The starting design is a 70-residue minibinder whose two helices lie against a mostly helical face of its target, malate dehydrogenase from Mycosphaerellaceae. All structures and outcomes here are computed predictions, untested by experiment.

Target: MTLIRNLVLALATLAASSNALCLPRSEDSKPALPLSKISNTGSTPLPVPSKDPKAIILGLGFQNYTCSSSSSTWVQSTIQAGAIADLYDITSKTTSNTGDRYSKSSLKAFETCLKVTRCTPTTANGFCDRCHTISSAAFASKRVGEHYFDQINGLQMPNFALDTLKCFFSGKKSGGVKAPANAYKGANGLGAVDWLYLVDNNSGRTKGMTSVYRVETAGGVAPSSCSSPGSAMQVPYATEYWFYD

Starting design: MTRKDLLKLLMELIEQKKEQLESIHKRAKEVKDSENYEEERAKLLEEFNEVMDYHNDEYDKVVEEQDKLE

Backbone model:
Amino acid sequence: MTLIRNLVLALATLAASSNALCLPRSEDSKPALPLSKISNTGSTPLPVPSKDPKAIILGLGFQNYTCSSSSSTWVQSTIQAGAIADLYDITSKTTSNTGDRYSKSSLKAFETCLKVTRCTPTTANGFCDRCHTISSAAFASKRVGEHYFDQINGLQMPNFALDTLKCFFSGKKSGGVKAPANAYKGANGLGAVDWLYLVDNNSGRTKGMTSVYRVETAGGVAPSSCSSPGSAMQVPYATEYWFYD
Amino acid sequence: MTRKDLLKLLMELIEQKKEQLESIHKRAKEVKDSENYEEERAKLLEEFNEVMDYHNDEYDKVVEEQDKLE
Repeated sequence: MTLIRNLVLALATLAASSNALCLPRSEDSKPALPLSKISNTGSTPLPVPSKDPKAIILGLGFQNYTCSSSSSTWVQSTIQAGAIADLYDITSKTTSNTGDRYSKSSLKAFETCLKVTRCTPTTANGFCDRCHTISSAAFASKRVGEHYFDQINGLQMPNFALDTLKCFFSGKKSGGVKAPANAYKGANGLGAVDWLYLVDNNSGRTKGMTSVYRVETAGGVAPSSCSSPGSAMQVPYATEYWFYD
Repeated sequence: MTRKDLLKLLMELIEQKKEQLESIHKRAKEVKDSENYEEERAKLLEEFNEVMDYHNDEYDKVVEEQDKLE
């Protein structure tokens, strides 16, 4: 490879990354956040948005847990990140009547694929990546990015890299409530993870967005107890992430 | 059934679902400006729900068959 080719590629990549507009606001009306489906009570209720969502994104992947030596319970992992997911744009496919159908159906397909292929979440060979690809056909959308955690100022913070949409959100939890009682509980039958309200963490990484809600959650709850301290577990989950500016 | 057979069946179900949802989404765009779009969208929503419910049930059957192999 020549030096000139590598330099041109690097400059083009940097320019595209630094100057790209994050998803522009559509003039089409979008559904309201489905807060009527939850009790929305307690010390940290989810606030009512004042705008339509900028994007509605399906997340499909895993909640990550570590066995706590002090409590003998599965707790959110602070080493491997709290969650990892592939992201799919369902904005144009979501209506006020869609409900949890995309998250439930994508998770059931994903769980079935993991079962049939016996894919473990920790494999580095990309075998489980087939299951994400298979499950994405369930909603006829292409992958637009990924959700992961990294450490910011000594704290594990959620990130949403929506590369094909030229968007990035780096956040922190600001509110949370239980999922509806009728949410899909996952293959293990243990329940759906909480609905969340995330705000910008002021790290300077966020582009063009102020908040994200995690709603229409499916699965992702771990068993209550564990016996091998320091061990890790991944639990399949799906959700909708609603992005606001 | 073998595990290979179950994977083939799952892939066929996923491809069928994709085709059904693509048809629904395409038709939903075609009725966007229709004078009777409320009725047409209600029919498409019912079809969407039927497609989702059918495939969710079929996934459960695949899991049951996989469990028998173990």

The binder's first helix sets L6, L7, L10, I14 and L21 against a largely nonpolar stretch of the target, including V116, I134 and F139. Its second helix covers target Y102 and offers acidic side chains to target K108 and K115.

Problem: What happens with E22→Q in the first helix and K43→A in the second?

Solution: The modelled interface improves. Binder E22 only grazes target A140, whereas glutamine rests against it, perhaps because a neutral amide sits more easily beside a methyl group. Position 43 has no steady target contact before or after, though its share of the gain is unknown. Both edits enter the working design.

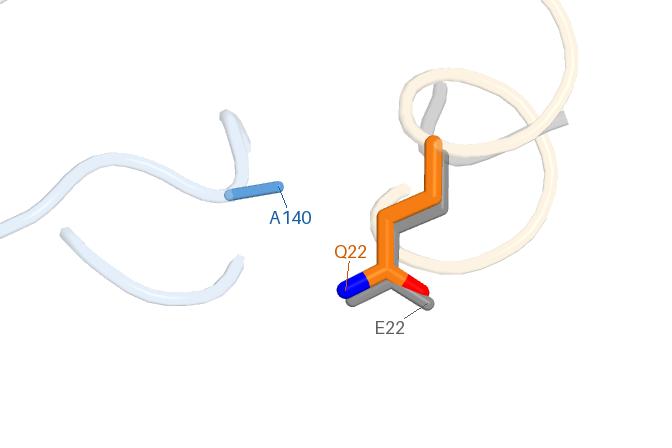
E22→Q beside target A140, with the old side chain gray, the new one orange and target residues blue. In every panel, a dashed line is a polar contact in that particular model; the text counts only contacts that most of the models share.

Problem: How does a mutant with K18→R and H25→Y, both in the first helix, compare?

Solution: The modelled interface deteriorates sharply, and the binder cannot be placed reliably. Binder K18 lies against target A137, while H25 skims target S92 and K93. Both replacements are bulkier, so crowding is possible, but these contacts do not establish a cause.

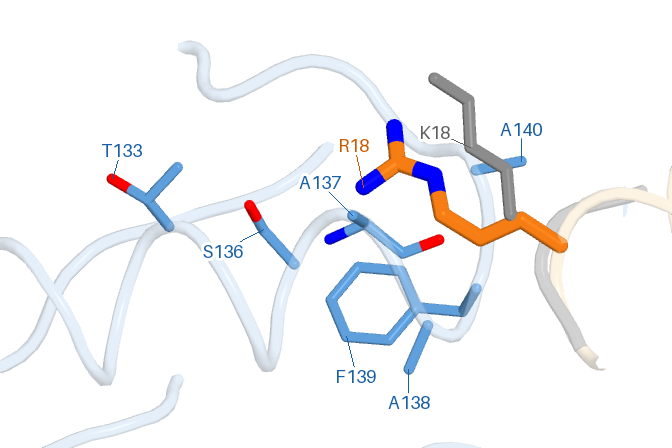
K18→R overlaid on the earlier pose, with target T133 and S136 through A140.

Problem: What follows from N56→V and D67→S in the second helix?

Solution: The modelled interface deteriorates. Valine still touches target S105 and K108 but cannot make asparagine's hydrogen bond to S105. Serine gives up aspartate's salt bridge with target K115. Either loss could matter. Elsewhere, binder D53 gains contact with target R101, while L45 leaves target N97 and F48 leaves target T98 and R101.

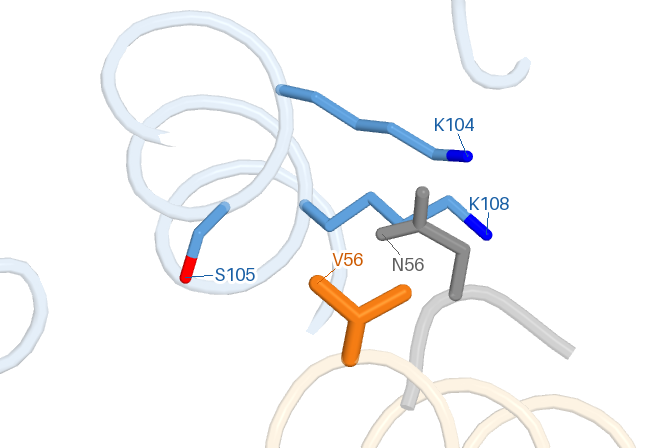
N56→V with target K104, S105 and K108.

Problem: Suppose the first helix takes I14→L and L21→Q. What results?

Solution: A large deterioration of the modelled interface. Binder I14 nestles among target I134, A137 and A138, but leucine, branching farther from the backbone, keeps only I134. Glutamine trades L21's hydrophobic contact with target F139 for glancing ones. Both edits plausibly loosen the nonpolar fit.

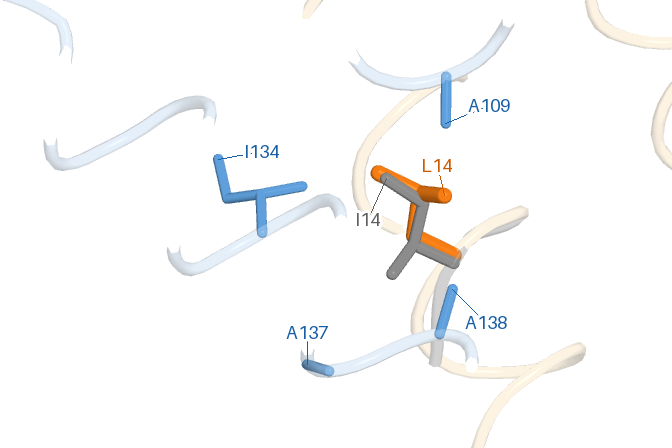
I14→L among target A109, I134, A137 and A138.

Problem: What do N49→D and Q66→N do in the second helix?

Solution: The modelled interface is essentially unchanged, so neither edit is adopted. Aspartate turns a hydrogen bond with target R101 into a salt bridge. The shorter N66 keeps target V116 but loses K115. Binder H25 also settles against target K93, and binder K32 pairs with target D28. Gains and losses may cancel, or all may be minor.

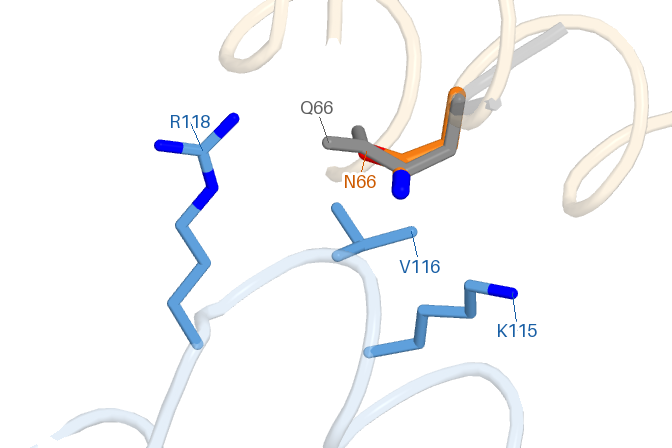
Q66→N near target K115, V116 and R118.

Problem: How does the working design respond to L21→Q with N56→K, one in each helix?

Solution: Its modelled interface deteriorates greatly, leaving no dependable placement. The edits remove the leucine touching target F139 and the asparagine bonded to target S105. Lysine would also bring positive charge close to target K108, a possible source of repulsion.

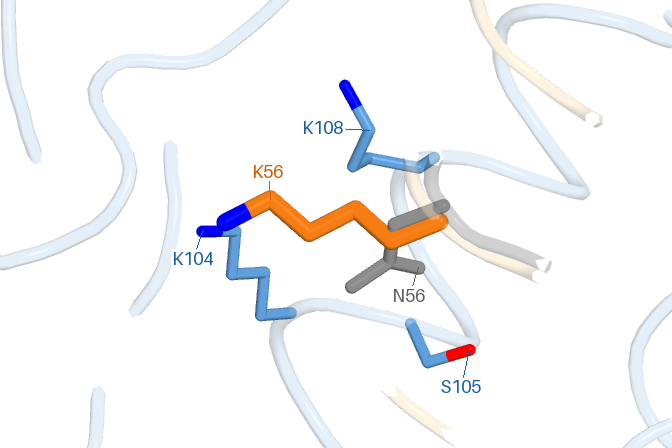
N56→K superimposed on the earlier pose, with target K104, S105 and K108.

Problem: What about K17→E in the first helix and N49→Q in the second?

Solution: The modelled interface deteriorates severely, and the binder's position becomes uncertain. Binder K17 hydrogen-bonds to target S105 and leans on A138; glutamate is shorter and oppositely charged. Glutamine lengthens the amide that bonds to target R101. Either could upset a well-spaced polar contact.

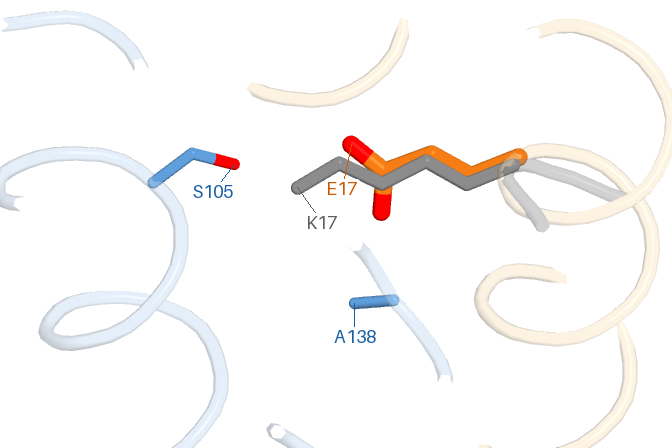
K17→E overlaid on the earlier pose, beside target S105 and A138.

Problem: What comes of R3→M and L7→M, early in the first helix?

Solution: Here the modelled interface deteriorates markedly, with no trustworthy pose. Binder R3 hydrogen-bonds to the backbone of target V116, and L7 touches that valine. Methionine removes a like charge near target R118 but cannot donate the hydrogen bond, which may be the greater cost.

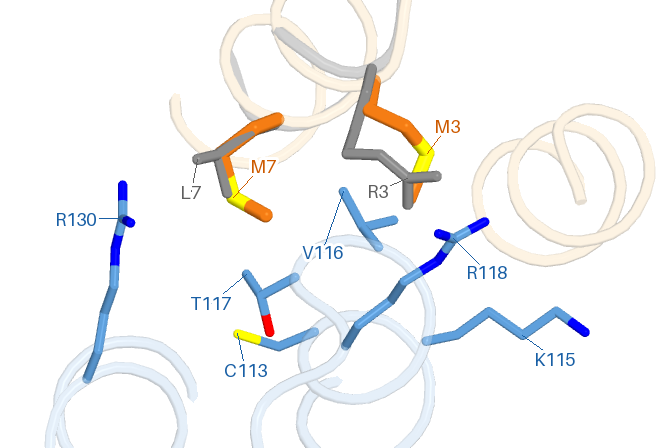
L7→M and R3→M superimposed on the earlier pose, with target C113, K115 through R118, and R130.

Problem: How does the first helix fare with R3→F and L21→M?

Solution: The modelled interface deteriorates substantially. Phenylalanine lies on target V116 and T117 without arginine's backbone hydrogen bond. Methionine loses target F139 and only brushes Y102 and A138. Binder H25 gains contact with target K93, but N49 loses its hydrogen bond to target R101. Hydrophobic character alone seems insufficient at these edited positions.

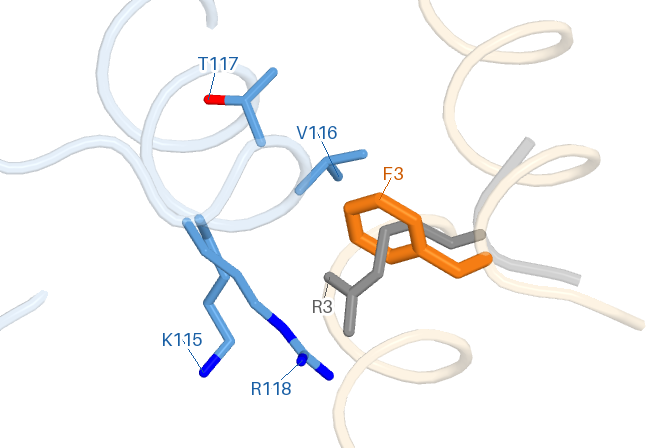
R3→F beside target K115, V116, T117 and R118.

Problem: What is the effect of M52→K in the second helix and E70→L at the binder's tail?

Solution: The modelled interface deteriorates so far that the pose is unreliable. Binder M52 fits against target R101, Y102 and S105, where lysine would put a positive charge beside arginine. Leucine cannot form E70's salt bridges with target K115 and R118. Both edits probably suit this basic surface poorly.

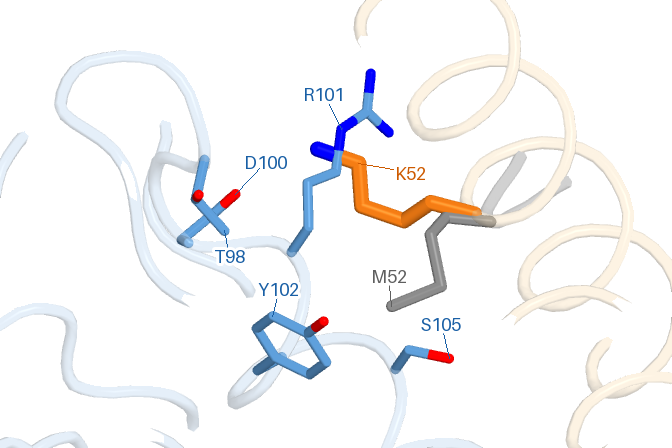
M52→K overlaid on the earlier pose, with target T98, D100, R101, Y102 and S105.

Problem: What if the second helix carries M52→A and V62→L?

Solution: Again the modelled interface deteriorates heavily, without a credible placement. Alanine is probably too small to fill methionine's space by target Y102, while leucine adds bulk where binder V62 meets target T112. A gap, crowding or both could be responsible.

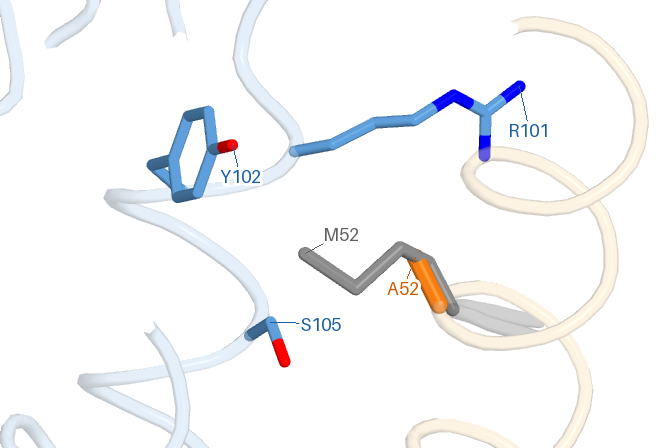
M52→A with target R101, Y102 and S105.

Problem: How do K18→M and Q22→V affect the first helix's fit?

Solution: The modelled interface deteriorates steeply, and no pose is convincing. Binder K18 and Q22 touch target A137 and A140, respectively. Nonpolar replacements might seem suited to alanines, so the contacts leave this result unexplained.

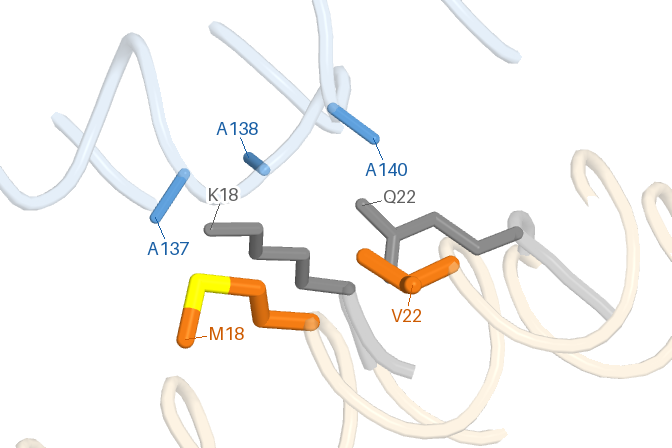
K18→M and Q22→V near target A137, A138 and A140.

Problem: What happens when I14→P and H25→K enter the first helix?

Solution: The modelled interface deteriorates. Proline, which tends to distort helices, keeps target I134 but loses A137 and A138. Lysine places a like charge near target K93. Binder L21 and Q22 leave target F139 and A140, suggesting a shifted helix, and F48 leaves target T98. Binder L10 and Y59 gain contacts with target V116 and T112, respectively, apparently without compensating.

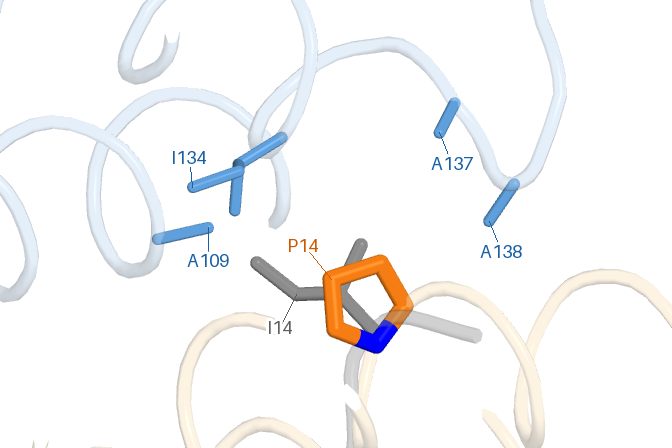
I14→P among target A109, I134, A137 and A138.

Problem: Where do L6→Y in the first helix and D53→S in the second lead?

Solution: To a major deterioration of the modelled interface and a doubtful placement. Binder L6 lightly touches target V116, where tyrosine may be too large. Serine forfeits D53's salt bridge with target R101. Their effects cannot be separated.

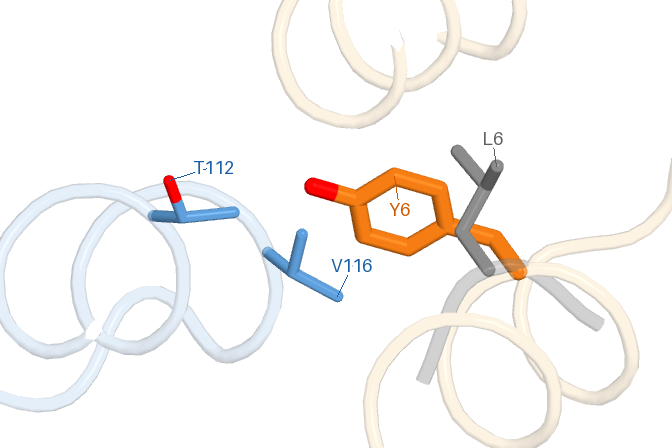
L6→Y superimposed on the earlier pose, near target T112 and V116.

Problem: What does the second helix make of L45→Q with N49→D?

Solution: The modelled interface improves. Glutamine retains leucine's contact with target N97 and adds a hydrogen bond to that loop residue's backbone. Aspartate again forms a salt bridge with target R101. Since N49→D brought no net gain alongside Q66→N, Q45 may be the difference, though neither is tested alone. Both edits join the working design.

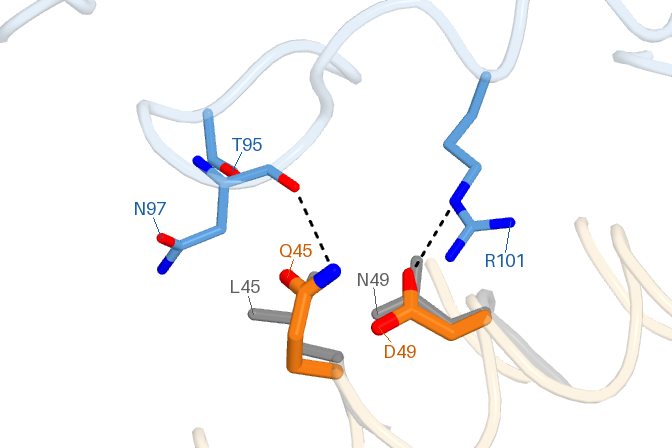
L45→Q and N49→D with target T95, N97 and R101.

Problem: How does a mutant with I14→V in the first helix and N56→D in the second compare?

Solution: The modelled interface holds about level, and the working design stays as it is. Valine, branched near the backbone like isoleucine, keeps target I134, A137 and A138. Aspartate preserves the hydrogen bond to target S105 and the contact with K108. Binder L10 also reaches target I134. Similar shapes probably explain the tolerance.

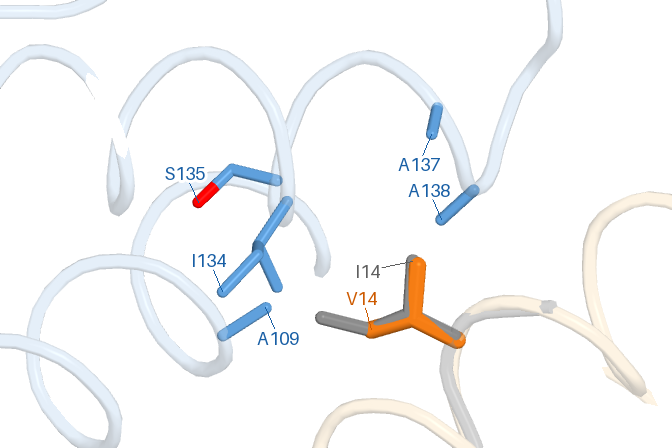
I14→V among target A109, I134, S135, A137 and A138.

The best design carries E22→Q, K43→A, L45→Q and N49→D. Its modelled interface is confidently predicted and greatly improved over the start.

Final design: MTRKDLLKLLMELIEQKKEQLQSIHKRAKEVKDSENYEEERAALQEEFDEVMDYHNDEYDKVVEEQDKLE

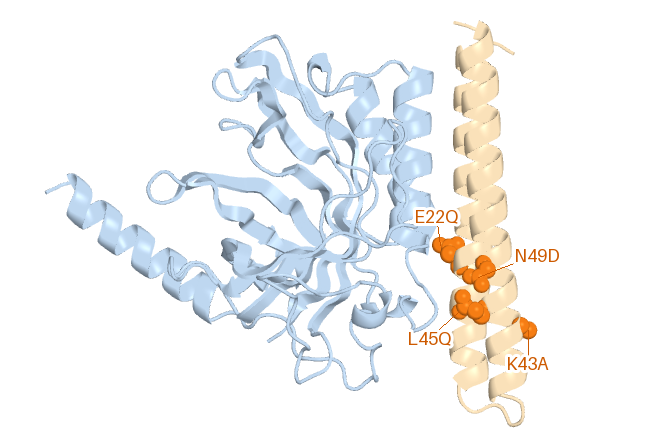
The final complex, with the target pale blue, the binder pale orange and changed side chains as orange spheres.

For this target, the predictions favor closely fitted nonpolar side chains: isoleucine or valine at binder position 14 against target I134, A137 and A138, leucine at 21 against target F139, and methionine at 52 against target Y102. They also favor keeping hydrogen bonds from binder R3 to the target V116 backbone, Q45 to the target N97 backbone, and K17 and either N56 or D56 to target S105, along with glutamine at 22 beside target A140. Acidic binder residues at 49, 53, 60, 67 and 70 complement target R101, K108, K115 and R118.

The predictions discourage proline within the first helix, new lysines beside the target's positive charges, lost polar partners and extra bulk at binder positions 6, 25 and 62. Because every mutant pairs two edits, each single-position preference remains an inference.